# Fitting a minibinder to the surface of LolD

How can a small protein cover greasy side chains without stranding the charges beside them? That was the problem at this site on LolD, the ATP-binding protein of the lipoprotein-releasing system of Pseudomonadota, where leucines and isoleucines lay among arginines and aspartates. All structures and binding outcomes here were computed, so they are plausible guesses rather than measurements.

The target sequence: MISLQNIAMQYRMAGESIDVLKALNLDIDARERVAIVGPSGSGKTTLLLLLTGLEQPTSGEIMIAGRSLATLDRDARADLRRDTIGIVFQSFHLISSLTAEENVALPLDIAGQPNSDKRAREMLARVGLSERGGHYPAQLSGGEQQRVAIARALVHEPALLVADEPTGNLDERTGESIIELLFSLNRESGTTLLLVTHDPQLAARCDRSLRLENGQLHAVVAP

The starting minibinder, 65 residues long: MENDEELREYLEYSYFLSDYASLYKKGGYSNEEIKDILRDHYKNTDSPVFREVVKDDDILDDYLD

Structure prediction before any mutation:
């Protein structure tokens, strides 16, 4: 599903070159649940920028779903993100002028797929919001907004689901509810899951964990 | 590493830019109208990184073409 080979990533800051990723290797199989843990500033966000094709590595090769990102132009990388990847972020990023149902339908409407309103309603029911489809984001709690964001990320049936600190803006109880939902939906769909988090207890729920330190990934040995 | 939160915001907003641009294109808006809409939508953001994204015509043009 995912293959990163000898990935290096440098940023230039005030005339200095800063190495964020250094000969990074990562292989994720289809249907696997993988966590990447690391401290703030370890390069987790840079890794996600590369995996989504929003940035290109300084060197190395990235393969997503059998396609080399280096062979894709910007439009093709956008199509890959739209068709193959769903992301749940710490912030919800709902369009405030659209209802919950309209927000969830967005990936389908953009792709021109049929029955987007029905599929959005069905996905809202799966995230426990069957009665909230007509509500705007301002009328939803943070937990409800994250449930809408999860539904939006899954409505187009992506091959890869990325969860980037998915409970970071939520209180503990609400966050636990969101985590249970996320893993429940993942088990039902069998989608490949990449969880990026600083929380080792959350990471322990995946099939395996990797620690990002000094620009490199290392396997985490179970305690 | 002091910019980790800014980089995260860059990722989050950049990830959705092509989707938002596509939505307005289907609504019949021109590329210049879409750029104005995106700038207005995000003009009051507290994120310095995202302010750079929405004011950079080269970045916005890449998502509209």

A script chose the swaps, and each mutant was built on and compared with the best design so far, which I'll call the reference.

## Along the binder's first helix

We began with Asp4Leu/Ser22Lys, which ranked worse than the starting design. The swaps removed a negative charge early in the first helix and added a positive one farther along. Neither design could be placed reliably on LolD, so contacts offered no explanation.

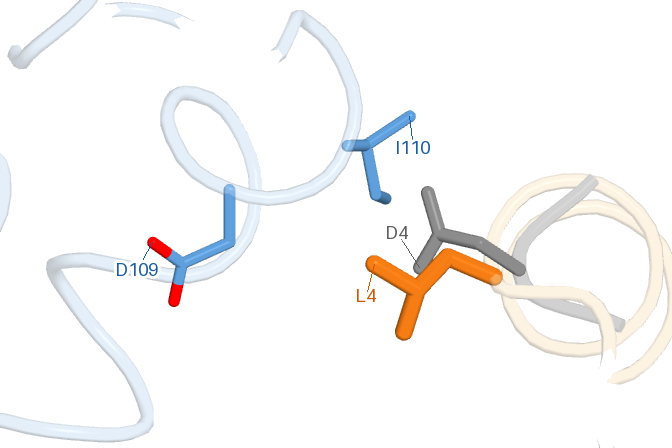
Asp4Leu near target Asp109 and Ile110, with the old binder laid onto the new pose; old side chains are gray, new ones orange and target residues blue. Dashes in these pictures mark polar contacts in a single prediction; the discussion ignores those that don't recur across predictions.

Leu7Asp/Arg8Glu also ranked worse. It turned a hydrophobic residue and a basic one into adjacent acids in the same helix, but again there was no trustworthy complex to interpret.

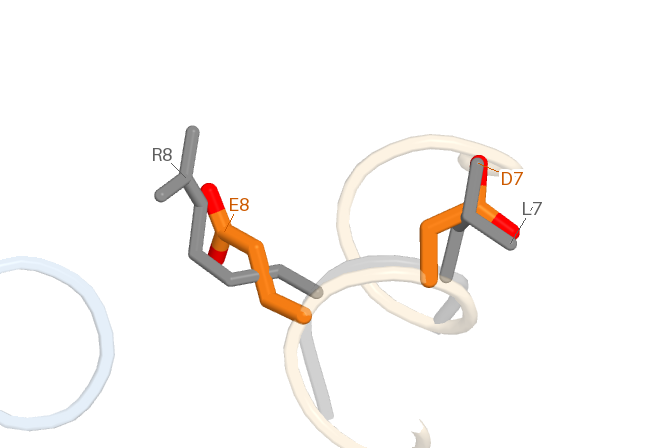
Leu7Asp/Arg8Glu, with the old binder laid onto the new pose and no target residue close enough to draw.

Leu23Glu/Asp65Asn was predicted to bind better and became the reference. Now there was a credible pose. In the first helix, Glu23 lay against target Arg82 and Ile110 and formed a salt bridge with the arginine, though it also approached the like charge of target Asp79. At the binder's tail, Asn65 made a backbone hydrogen bond with target Arg74. Either swap could have supplied the gain.

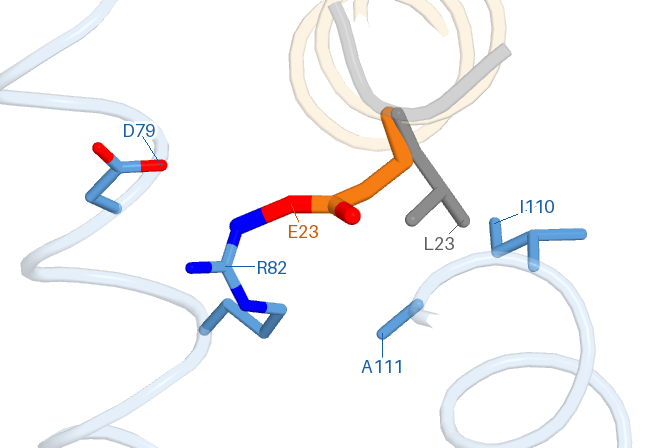
Leu23Glu among target Asp79, Arg82, Ile110 and Ala111, with the old binder laid onto the new pose.

With Phe16His/Lys26Gly, predicted binding became far weaker. The binder's Phe16 had nestled against target Phe89, His93 and Arg152, and its Lys26 had paired with target Asp79. Histidine is smaller and more polar than phenylalanine, while glycine offers no charge and loosens helices. Either change might explain why the pose became uncertain.

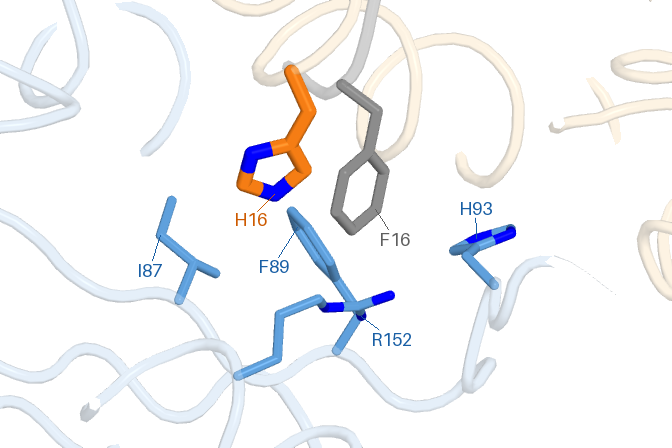
Phe16His laid onto the reference pose, beside target Ile87, Phe89, His93 and Arg152.

Lys26Ile/Asn44Leu ranked far worse and had no dependable placement. It too removed the salt bridge to target Asp79, whereas the binder's loop residue Asn44 had only grazed target Ser96. Perhaps the lysine was worth having despite the nearby positive charge of target Arg82, although it had not been changed alone.

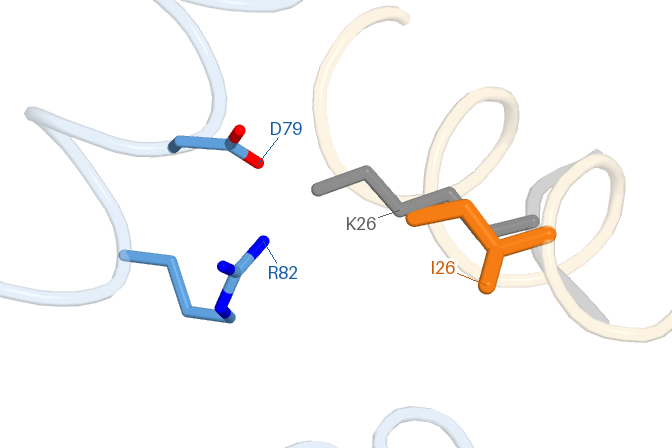
Lys26Ile laid onto the reference pose, near target Asp79 and Arg82.

Arg8Ala/Tyr10Phe was predicted to impair binding severely. The binder's Arg8 had formed a salt bridge with target Asp164, albeit near target Lys44. Its Tyr10 had rested on target Leu49 and Glu55, hydrogen-bonding to the latter. Alanine lacks the charge and phenylalanine the hydroxyl, so lost polar anchors may be why no clear pose remained.

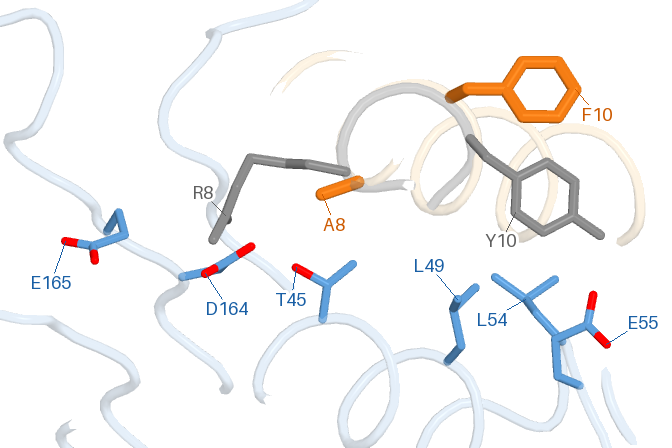
Arg8Ala/Tyr10Phe laid onto the reference pose, with target residues including Leu49, Glu55 and Asp164.

## The binder's position 23, second helix and adjoining loop

Glu23Leu/Tyr42Trp ranked far better and took over as the reference. The restored Leu23 gave up glutamate's salt bridge but escaped the repulsion from target Asp79, and it fitted against target Arg82, Pro107 and Ile110. In the second helix, Trp42 kept tyrosine's contact with target Ile95 and added a hydrogen bond to the backbone of target His93. Elsewhere, binder Asp19 now paired with target Arg82, and binder Thr45 hydrogen-bonded to target His93.

Leucine plausibly suited that largely nonpolar patch, but notice that the starting design had it too. Leucine alone had not been enough to settle the interface.

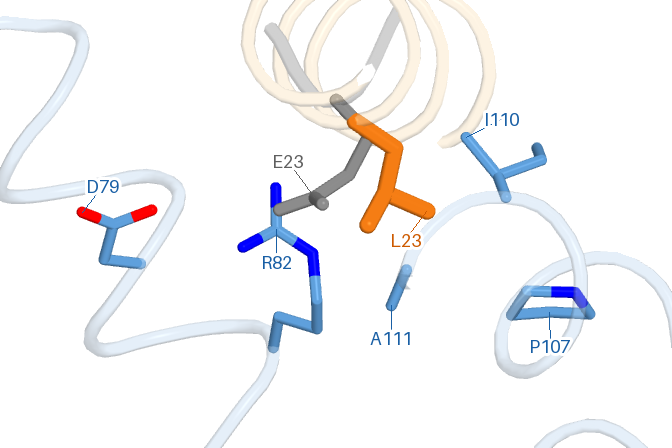
Glu23Leu among target Asp79, Arg82, Pro107, Ile110 and Ala111.

At the same positions, Leu23Asp/Trp42Thr was predicted to bind far more weakly, and the pose was no longer convincing. Aspartate would bring a negative charge back near target Asp79, with less reach and packing surface than glutamate. Threonine was probably too small to replace tryptophan against target His93 and Ile95.

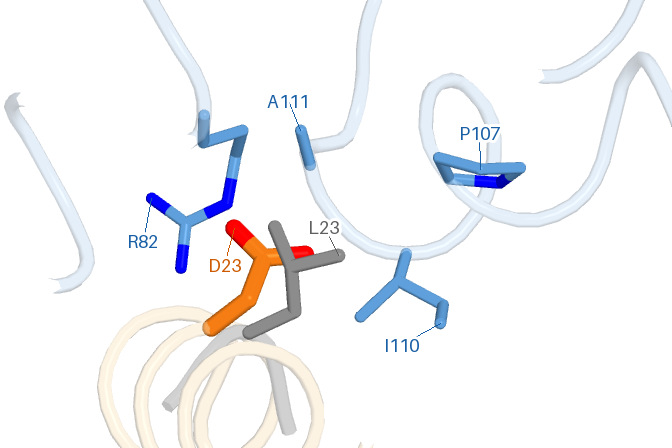
Leu23Asp laid onto the reference pose, beside target Arg82, Pro107, Ile110 and Ala111.

Asn44Asp/Tyr63His ranked far worse, with no reliable pose. The binder's Asn44 had merely brushed target Ser96, and Tyr63, in its fourth helix, had scarcely reached target Arg74. Such faint contacts did not explain so large a loss.

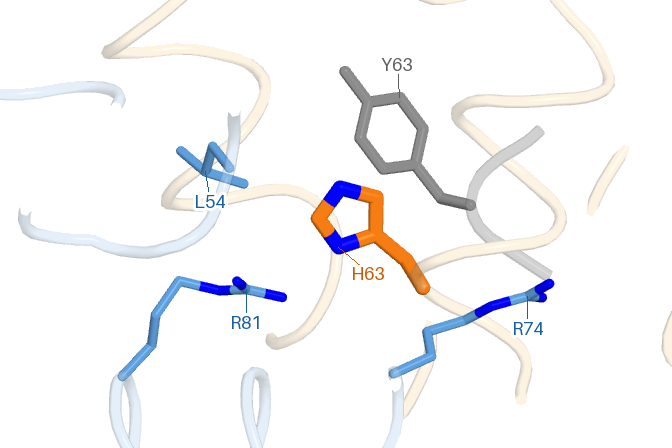
Tyr63His near target Leu54, Arg74 and Arg81.

## From the binder's amino terminus to the target's arginines

Leu7Gln/Leu11Met left predicted binding about the same, so it was not carried forward. The binder's Leu7 had touched target Thr45, Thr46 and Leu49. Glutamine still lay against Thr45 and Leu49, and it hydrogen-bonded to target Tyr11 and Thr46. The binder's Met11 kept leucine's contacts with target Thr45, Leu48, Leu49 and Phe89. Some like-charge encounters also disappeared. Perhaps the new hydrogen bonds only repaid the cost of taking a polar group out of water.

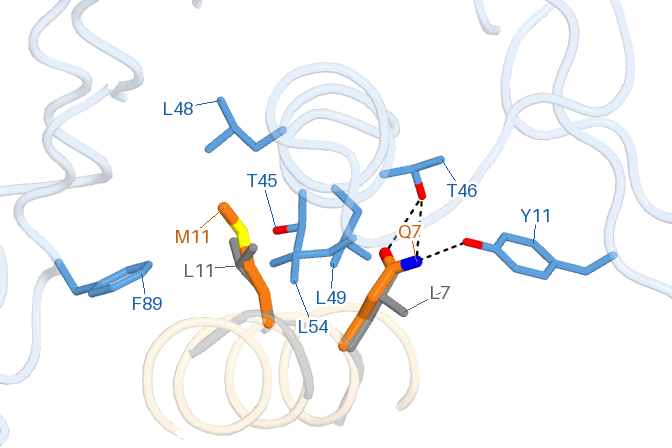
Leu7Gln/Leu11Met among target residues including Tyr11, Thr45, Thr46, Leu49 and Phe89.

Met1Ser/Asp46Leu was predicted to bind far worse and could not be positioned with confidence. The binder's Met1 had made only glancing contact with target Ser40, and its loop residue Asp46 had no consistent partner on LolD. The contacts left this result unexplained.

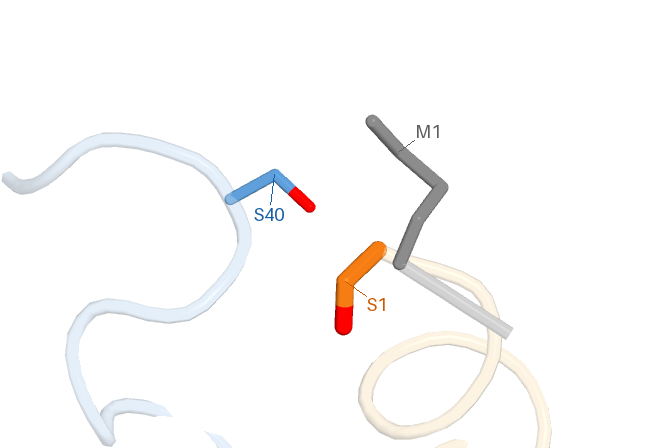
Met1Ser near target Ser40.

Ser14Glu/Lys26Arg ranked far worse. Locally, little changed: binder position 14 still touched target Leu54, and Arg26 kept the salt bridge to target Asp79 while remaining near target Arg82. However, binder Asp19 switched its salt bridge from target Arg82 to Arg81. That rearrangement, or the cost of setting a charge against leucine, may have been responsible.

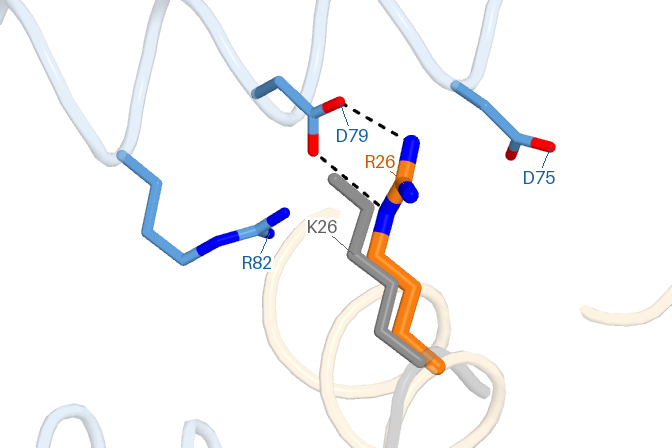
Lys26Arg beside target Asp75, Asp79 and Arg82.

Ser22Asn/Thr45Asp was predicted to bind more tightly, and both swaps entered the reference. The binder's Ser22 had hydrogen-bonded to target Arg82. Asparagine, whose amide has separate donor and acceptor groups, kept that bond, added one to target Asp75 and touched target Ala78. In the binder's loop, Asp45 retained the hydrogen bond to target His93 and now also leaned against it. Either gain might have outweighed the lost contact between binder Tyr20 and target Ile110.

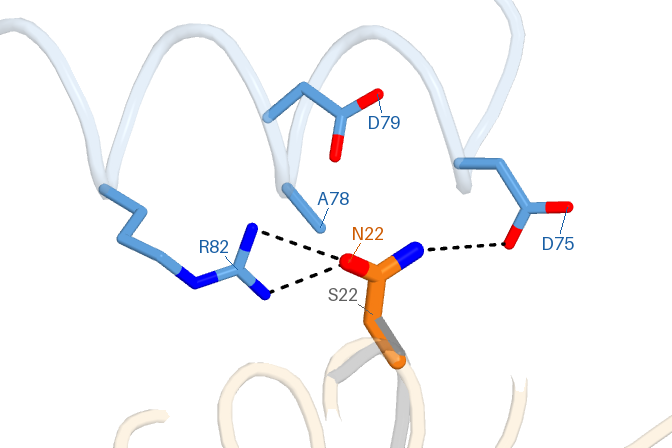
Ser22Asn among target Asp75, Ala78, Asp79 and Arg82.

## Around the target's Phe89 and His93

Leu11Phe/Asp62Tyr ranked far worse than this new reference. The binder's Phe11 kept leucine's partners and also reached target Leu54, Ile87 and Asp164. In the fourth helix, Tyr62 preserved the backbone hydrogen bond with target Arg74, while binder Asp45 lost its packing against target His93. The ring at position 11 may have crowded a space that accommodated leucine or flexible methionine, though Tyr62 could also have been the cause.

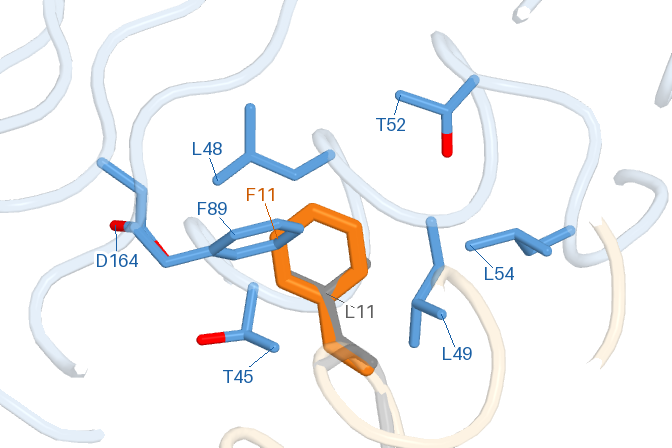
Leu11Phe among target residues including Leu48, Leu49, Leu54, Phe89 and Asp164.

For Tyr15Phe/Ser18Trp, the prediction was weaker binding. In the first helix, Phe15 covered target Arg81, Ile87 and Phe89 just as tyrosine had. Trp18, however, gave up serine's hydrogen bond to target Arg81 and found no lasting contact. Binder Asp4 gained a hydrogen bond to target Thr45, but binder Asp19 again left target Arg82 for Arg81. Disturbance of the polar network around those arginines was a plausible cause.

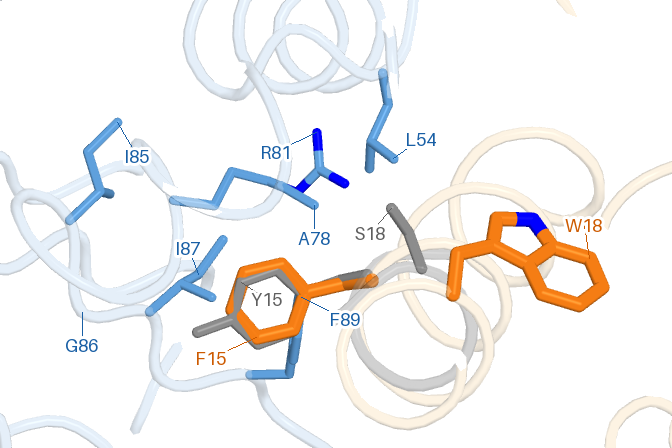
Tyr15Phe/Ser18Trp beside target residues including Ala78, Arg81, Ile87 and Phe89.

Glu12Trp/His41Ile was predicted to impair binding greatly. The binder's Glu12 had lain against target Phe89 and His93, hydrogen-bonding to the histidine, and its His41 had touched target Ile95. Although the mutant removed a negative charge near target Asp164, it had no well-defined pose. Added bulk, the missing hydrogen bond or altered second-helix packing could each have contributed.

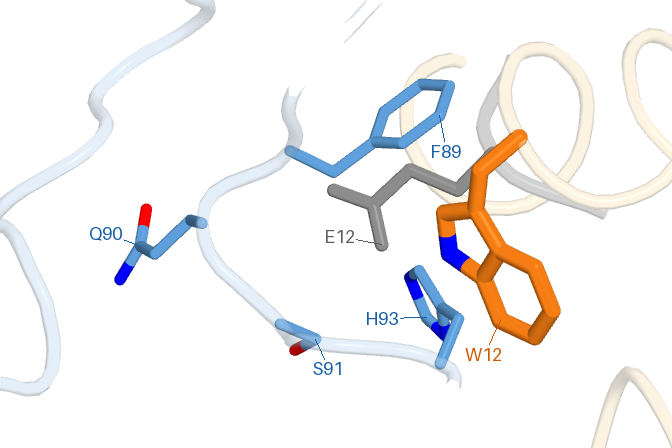
Glu12Trp laid onto the reference pose, near target Phe89, Gln90, Ser91 and His93.

## The interface as a whole

The best design was therefore the one reached with Ser22Asn/Thr45Asp. It ranked far better than the start, had a confidently predicted interface, and carried Ser22Asn/Tyr42Trp/Thr45Asp/Asp65Asn in all.

Its sequence: MENDEELREYLEYSYFLSDYANLYKKGGYSNEEIKDILRDHWKNDDSPVFREVVKDDDILDDYLN

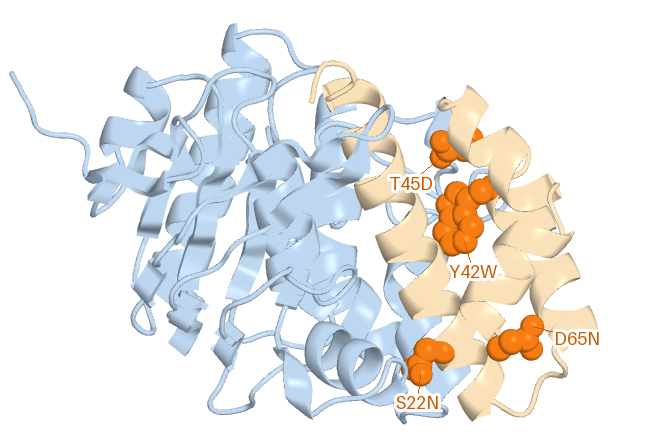
The final complex, with the target pale blue, the binder pale orange and side chains that differ from the start as orange spheres.

So what did LolD want from a binder? The predictions favored a long first helix with a nonpolar face: Leu11 against target Leu48 and Leu49, aromatic rings at 15 and 16 around target Phe89, and Leu23 against target Pro107 and Ile110. Glutamine at 7 and methionine at 11 were tolerated together.

They also favored matched polar partners along that helix, with binder Tyr10 at target Glu55, Glu12 at target His93, Ser18 at target Arg81, Asp19 and Asn22 at target Arg82, and Lys26 at target Asp79. Beyond it, the binder's His41 and Trp42 covered target Ile95, its Trp42 and Asp45 hydrogen-bonded to target His93, and its tail held target Arg74 through backbone bonds.

The predictions argued against bulky rings at binder positions 11, 12 and 18, acids at 14 and 23 in the settled interface, a small residue at 42, and removing the polar groups at 8, 10 and 26. Because the swaps came in pairs, each of these preferences remained an inference.